User: What surface of the target does this minibinder cover?

Model: It covers a mostly loop-built face of a DUF4352 domain-containing protein from Streptomyces longwoodensis, with exposed hydrophobic side chains, a stretch rich in serine and glycine, and several acidic residues. The structures and binding effects discussed here all come from computation, not from experiment.

User: These are the starting sequences.

Target: MTAPPAAEAVKAQDGPLNLGAKVGVDDDTTPGLLASVQALSYTQPVKNIEAPTDSQGGDIWAAADVKVCNAGTADFSVSQFPWHLTYADGTNIEVTGSSGGDMPKPEFPMDRTVNPGNCARGKIAYPVPSSKRPEHLVYEPEGTEPIEWAIPKA

Binder: MTEEEAIEILREKFKEALREDVENPEDYDVKVKAQIGGYAPFIVIAHSKKTGRDYLTPLYVSVEEVEDILKNPKYQKAKEFLLNQINN

Predicted structure:
């Protein structure tokens, strides 16, 4: 009896992944596209940054450290936009769409093409309430199944 | 229309949106880019020449949808998201 090859992305697990777990993501519309996606850490609060504005929401900034590598043969674009936070009450917090300034460094790109064999890594800031902590960090690019990592309790 | 024509139409529409609703619209450069296998068909970038900050929104429309873009609720949502970042 031989073990089957293990090079396969698995979705539809019965719970979120632990931080650090890698997931392979492909896209039928782009031949040769294969991303290796990781959520690495979550920090709340981020220090040494001006508080979010009233319109941004939240009281404080949180940051996720994420990494996306091109494990395929086709170029693809990466962004902060497919990454969001979810809370036990069902609410979501998305990125503000703003980049640069005093955002935590190194900042995950808002828009970058990643060639085969290369990676993008960096921090994504979220304006969050100071009184509670999200349950999951979610990666959900358009047209794909969501991938969730558990955010450890404080 | 072509992707390049769609990009130029979208860029002009977002420039017009800034002219209508942003105090100093000349302080911003507007770019629209098509994505490669990415998270959205287009991304819109307003770059502040004054501060160096970027304000971005994904835009979830196809090239075909650009023909009647002002009536498209996806465009209206992206426009509101971008302007809110700049103005608030």
């Amino acid at each position: 009896m031989t073990a089957p090859p293990a090079a396969e992305a698995v979705k539809a697990q019965d719970g979120p992944l632990n931080l650090g777990a890698k997931v392979g993501v492909d896209d039928d519309t782009t031949p040769g596209l294969l991303a290796s996606v990781q959520a690495l850490s979550y920090t709340q609060p981020v220090k040494n940054i001006e508080a979010p504005t009233d319109s941004q929401g939240g009281d404080i900034w949180a940051a996720a450290d994420v990494k996306v590598c091109n494990a395929g043969t086709a170029d693809f674009s990466v962004s902060q936009f497919p990454w969001h936070l979810t809370y036990a009450d069902g609410t979501n917090i998305e990125v503000t769409g703003s980049s640069g300034g005093d955002m935590p460094k190194p900042e995950f790109p808002m828009d970058r093409t990643v060639n085969p064999g290369n990676c993008a890594r960096g921090k994504i800031a979220y304006p969050v309430p100071s009184s509670k902590r999200p349950e999951h960090l979610v990666y959900e690019p358009e047209g794909t199944e969501p991938i969730e990592w558990a955010i450890p309790k404080a | 229309m072509t992707e390049e024509e769609a990009i130029e139409i979208l860029r002009e529409k977002f420039k017009e949106a800034l002219r209508e609703d942003v105090e100093n619209p000349e302080d911003y450069d507007v770019k629209v880019k098509a994505q490669i296998g990415g998270y959205a068909p287009f991304i819109v970038i307003a770059h502040s020449k004054k501060t160096g900050r970027d304000y971005l929104t994904p835009l979830y429309v196809s090239v075909e949808e650009v023909e009647d873009i002002l009536k498209n609720p996806k465009y209206q949502k992206a426009k509101e998201f971008l302007l809110n970042q700049i103005n608030n």

What happens with Y to K at position 60 of the binder?

Model: The variant outperforms the starting design in silico. In this binder loop, Y60 rests against the target's E142. Lysine keeps that contact and adds a salt bridge, so charge pairing probably explains the gain, even though binder Y39 loses touch with target S79. This becomes the working design.

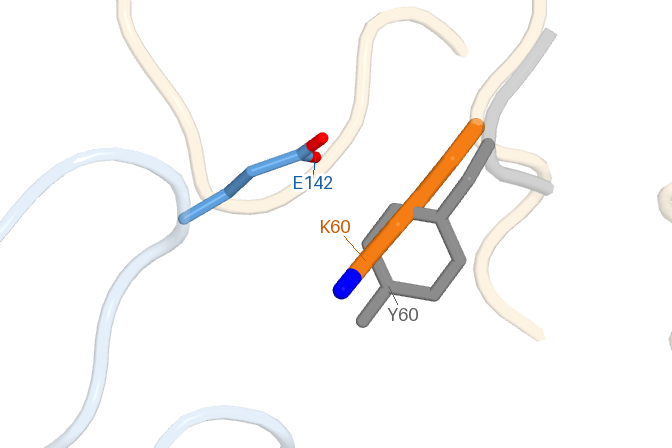
Y to K at position 60 beside target E142, with the old side chain in gray, the new one in orange and target residues in blue. Throughout, dashed lines are the polar contacts of just the one model drawn; the text counts only contacts that most of the models share.

User: What about L to Y at position 56?

Model: The predicted effect is positive, and Y56 joins K60 in the working design. On the binder's third strand, L56 lies against target F81 and M110 and makes a backbone hydrogen bond with target G97. Tyrosine preserves all of this and also reaches target S99. Its broad ring plausibly covers the patch more fully.

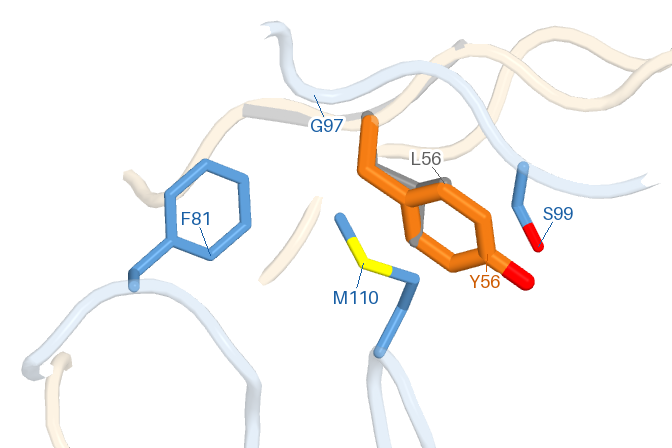
L to Y at position 56, with target F81, G97, S99 and M110.

User: How does Y to L at position 39 fare?

Model: It underperforms the working design by a wide margin in silico, so tyrosine stays. From a binder loop, Y39 sits against target F81 and P82. Leucine leaves both and meets target P141 instead, while binder Y55 loses its contact with target S98. The smaller side chain seems a poor substitute for a ring on this aromatic and proline surface.

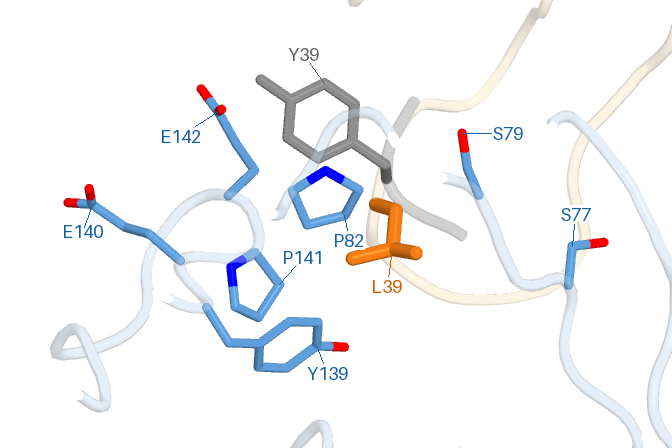
Y to L at position 39, with target S77, S79, P82 and Y139 through E142.

User: And Q to D at position 35?

Model: The predicted effect is strongly negative, and the mutation is dropped. The binder's loop residue Q35 touches target S77 and hydrogen-bonds to target D111. Aspartate hydrogen-bonds to S77 but puts a negative charge near D111, and neighboring binder I36 comes away from target D75 and F76. Repulsion and a disturbed loop likely outweigh a new contact between binder Y56 and target G97.

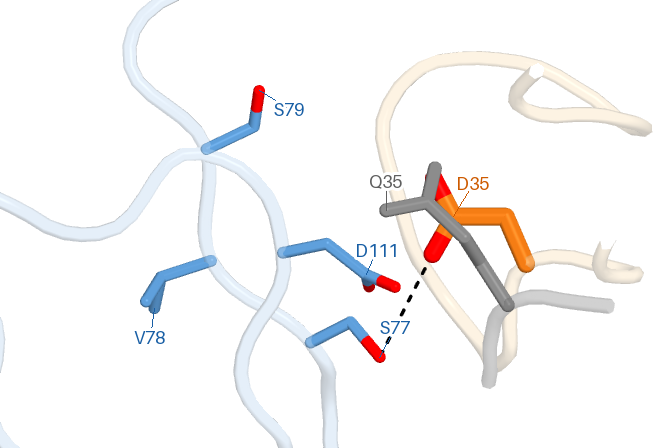
Q to D at position 35, with target S77, V78, S79 and D111.

User: What does I to L at position 36 do?

Model: This variant underperforms in silico and is set aside. Binder I36 nestles against target D75 and F76, while its backbone hydrogen-bonds with target S77. Leucine retains the hydrogen bonds but loses the packing. The two side chains are the same size, which suggests that isoleucine's branch near the backbone matters to the fit.

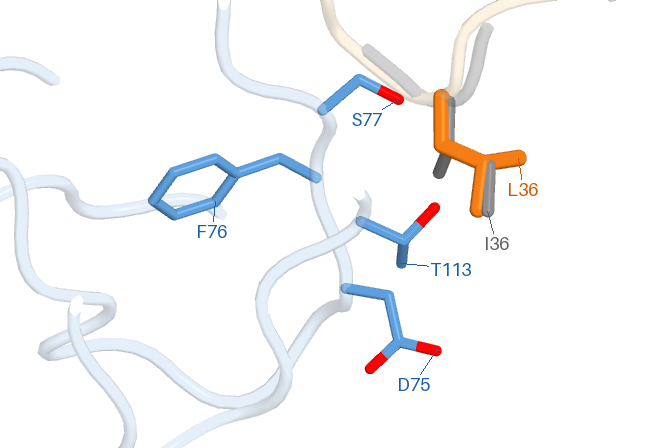
I to L at position 36, with target D75, F76, S77 and T113.

User: And I to G at position 36?

Model: Here too the predicted effect is negative, so I36 remains. Glycine holds no lasting contact with the target: both the packing and the backbone bonds to S77 disappear, and binder Q35 also leaves S77. Removing the side chain may loosen the loop, though the extra losses bring no clearly larger penalty than leucine does.

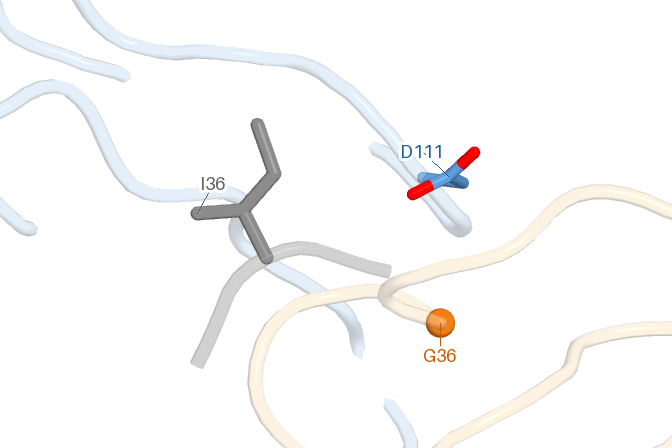
I to G at position 36, with the old binder laid onto the new pose and target D111 drawn.

User: What comes of Y to I at position 56?

Model: In silico it underperforms badly, and the working design keeps Y56. Isoleucine still touches target F81 and M110 and holds the backbone bond to G97, losing only S99. Leucine has those same contacts, so they say little about the size of the drop. A branched side chain may fit this patch less well than a flat ring.

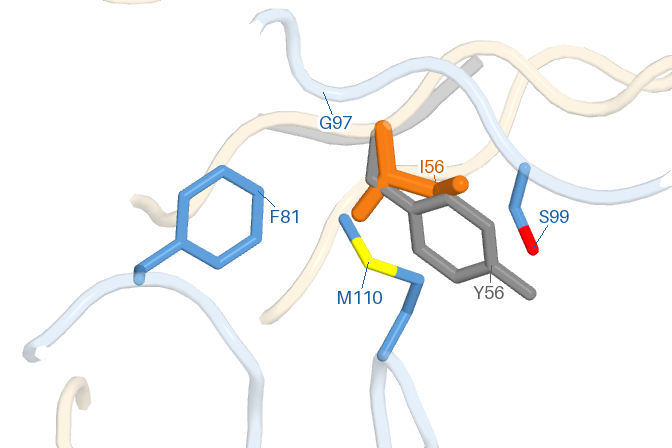
Y to I at position 56, with target F81, G97, S99 and M110.

User: How about D to N at position 54?

Model: The predicted effect is about neutral, and D54 is retained. This third-strand binder residue hydrogen-bonds to target S99 through the backbone, which either side chain allows. Meanwhile binder Y56 trades its contact with target S99 for one with G97, hinting that touching S99 is not the whole of tyrosine's advantage.

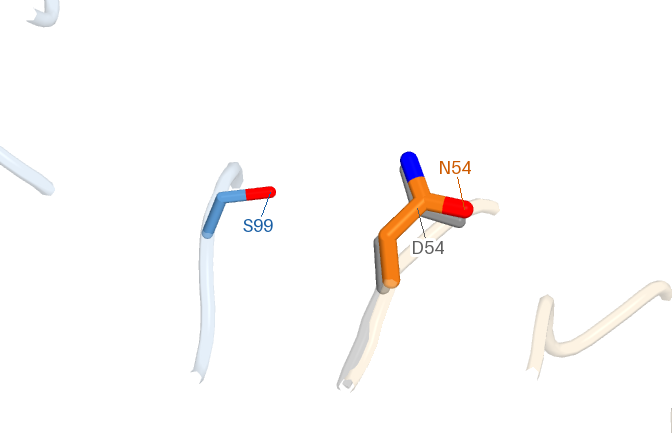
D to N at position 54, beside target S99.

User: What if the binder has F to I at position 81?

Model: The predicted effect is large and negative, so phenylalanine stays. From the third helix, the binder's F81 presses against the target's own F81, along with T96 and G97. Isoleucine makes no stable contact with the target. It is hydrophobic too, but apparently lacks the reach and flat face needed to span those residues.

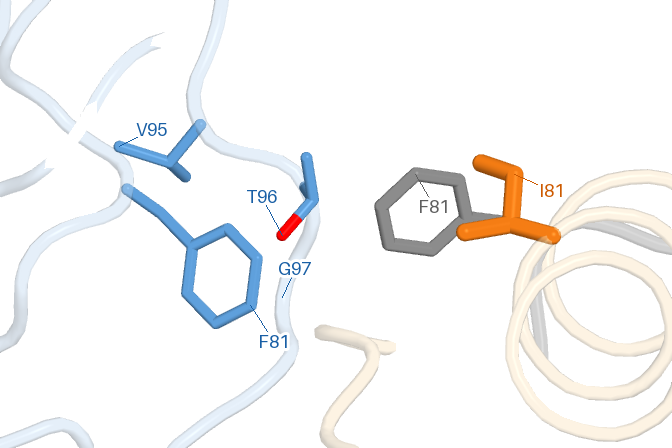
F to I at binder position 81, with target F81, V95, T96 and G97.

User: And Y to I at position 39?

Model: The variant heavily underperforms in silico and is not kept. Isoleucine touches target F81 and P82 just as tyrosine does, so the contacts alone do not explain the result. With leucine also faring poorly, the inference is that the position needs something particular to tyrosine, perhaps its ring or hydroxyl.

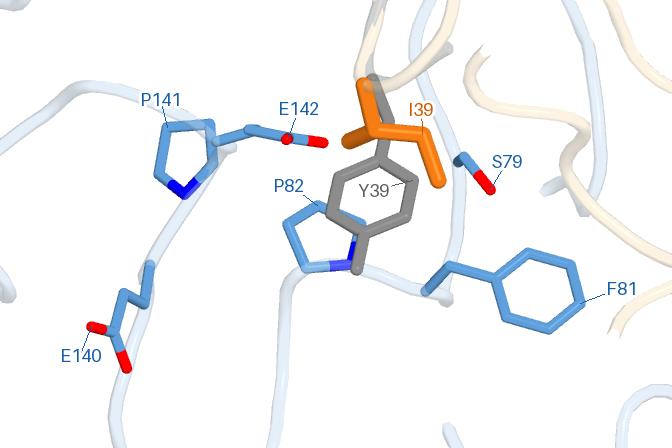
Y to I at position 39, with target S79, F81, P82, E140, P141 and E142.

User: What is the effect of Q to G at position 85?

Model: It performs about level with the working design in silico, and Q85 stays. On the binder's third helix, glutamine hydrogen-bonds to the backbone of target T96 and S98, makes a further bond to S98 and lies against G97. Glycine gives all of that up. Those polar bonds may add little because water can satisfy the same groups.

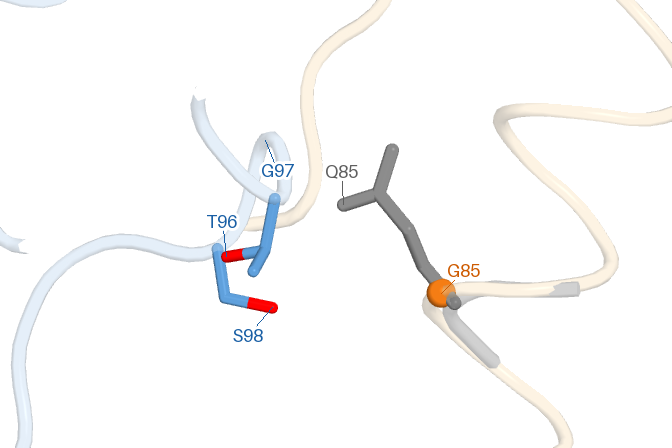
Q to G at position 85, with target T96, G97 and S98.

User: What about T to S at position 57?

Model: The prediction is essentially unchanged, and the mutation is not adopted. Either residue at this spot on the binder's third strand only grazes target F81, so threonine's extra methyl group seems to have little role at the interface.

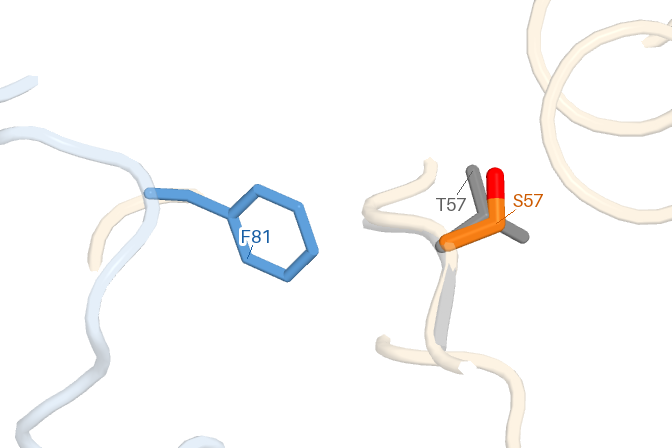
T to S at position 57, near target F81.

User: How does R to M at position 53 compare?

Model: It outperforms the working design in silico and is carried forward. On the third strand, binder R53 forms a salt bridge with target D102 in the starting design, but in the working design it merely brushes target S98 through G101 and M103. Methionine settles against S99 and G100. A flexible, uncharged side chain probably suits these small residues better than an arginine with no steady partner.

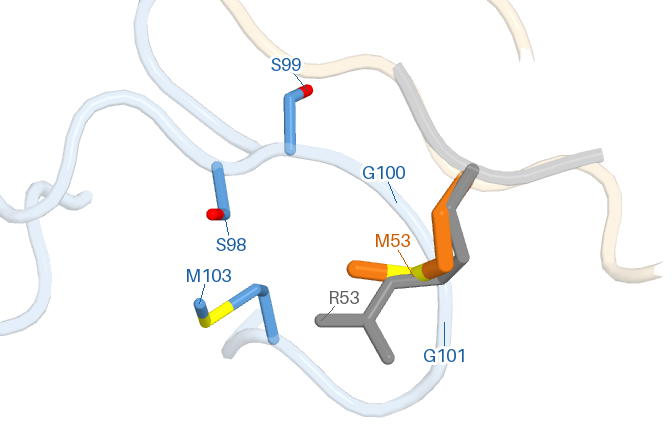
R to M at position 53, with target S98, S99, G100, G101 and M103.

User: And I to K at position 43?

Model: The predicted effect is sharply negative, so I43 is kept. From the binder's second strand, isoleucine contacts target F81 and D111. Lysine still touches D111, adding a salt bridge to it and a hydrogen bond to the backbone of target M110. However, it abandons F81, and binder Q35 loses its bond to D111. The new polar contacts apparently cannot repay those losses and the cost of taking a charge out of water.

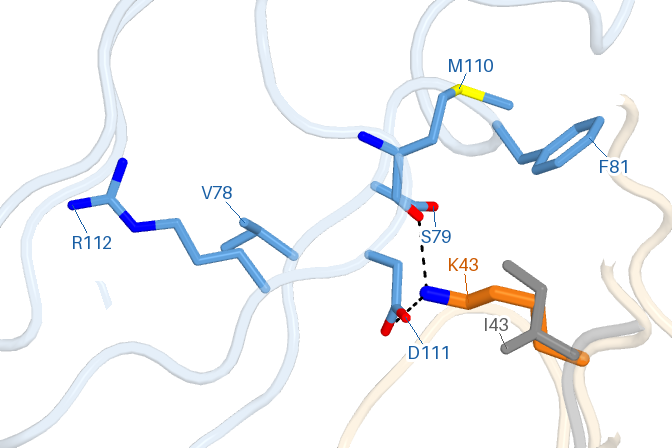
I to K at position 43, with target V78, S79, F81, M110, D111 and R112.

User: What does Y to E at position 56 give?

Model: It underperforms in silico, leaving Y56 in place. Glutamate maintains the contacts with target F81 and M110 and the backbone bond to G97, but misses S99 and brings a like charge near target D111. Repulsion and the missing ring are plausible causes. Still, the penalty is smaller than with isoleucine, so hydrophobicity alone does not account for this position's preferences.

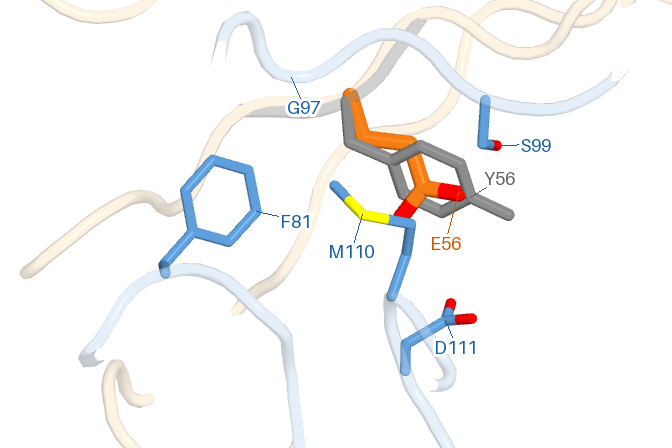
Y to E at position 56, with target F81, G97, S99, M110 and D111.

User: Which design is best overall?

Model: The one combining Y to K at position 60, L to Y at position 56 and R to M at position 53. It far outperforms the starting design in silico, and its interface is predicted with confidence.

Final binder: MTEEEAIEILREKFKEALREDVENPEDYDVKVKAQIGGYAPFIVIAHSKKTGMDYYTPLKVSVEEVEDILKNPKYQKAKEFLLNQINN

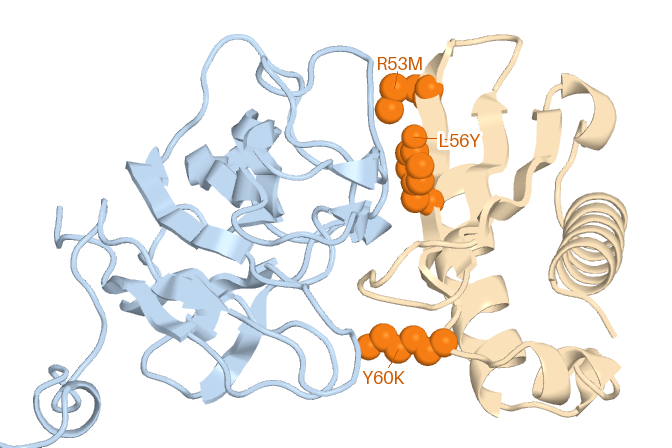
The whole final complex, with the target in pale blue, the binder in pale orange and side chains that differ from the start as orange spheres.

User: So what does this target want from a binder?

Model: The predictions favor surrounding target F81 with aromatic rings at binder positions 39, 56 and 81, supported by hydrophobic I43. They also favor isoleucine at 36 against target D75 and F76, neutral glutamine at 35 beside target D111, methionine at 53 along target S99 and G100, and lysine at 60 paired with target E142. Binder positions 54, 57 and 85 tolerate the mutations tried.

The changes they disfavor are replacing those rings with aliphatic side chains, reshaping or removing I36, placing acidic residues near target D111, and giving up packing on target F81 for a salt bridge.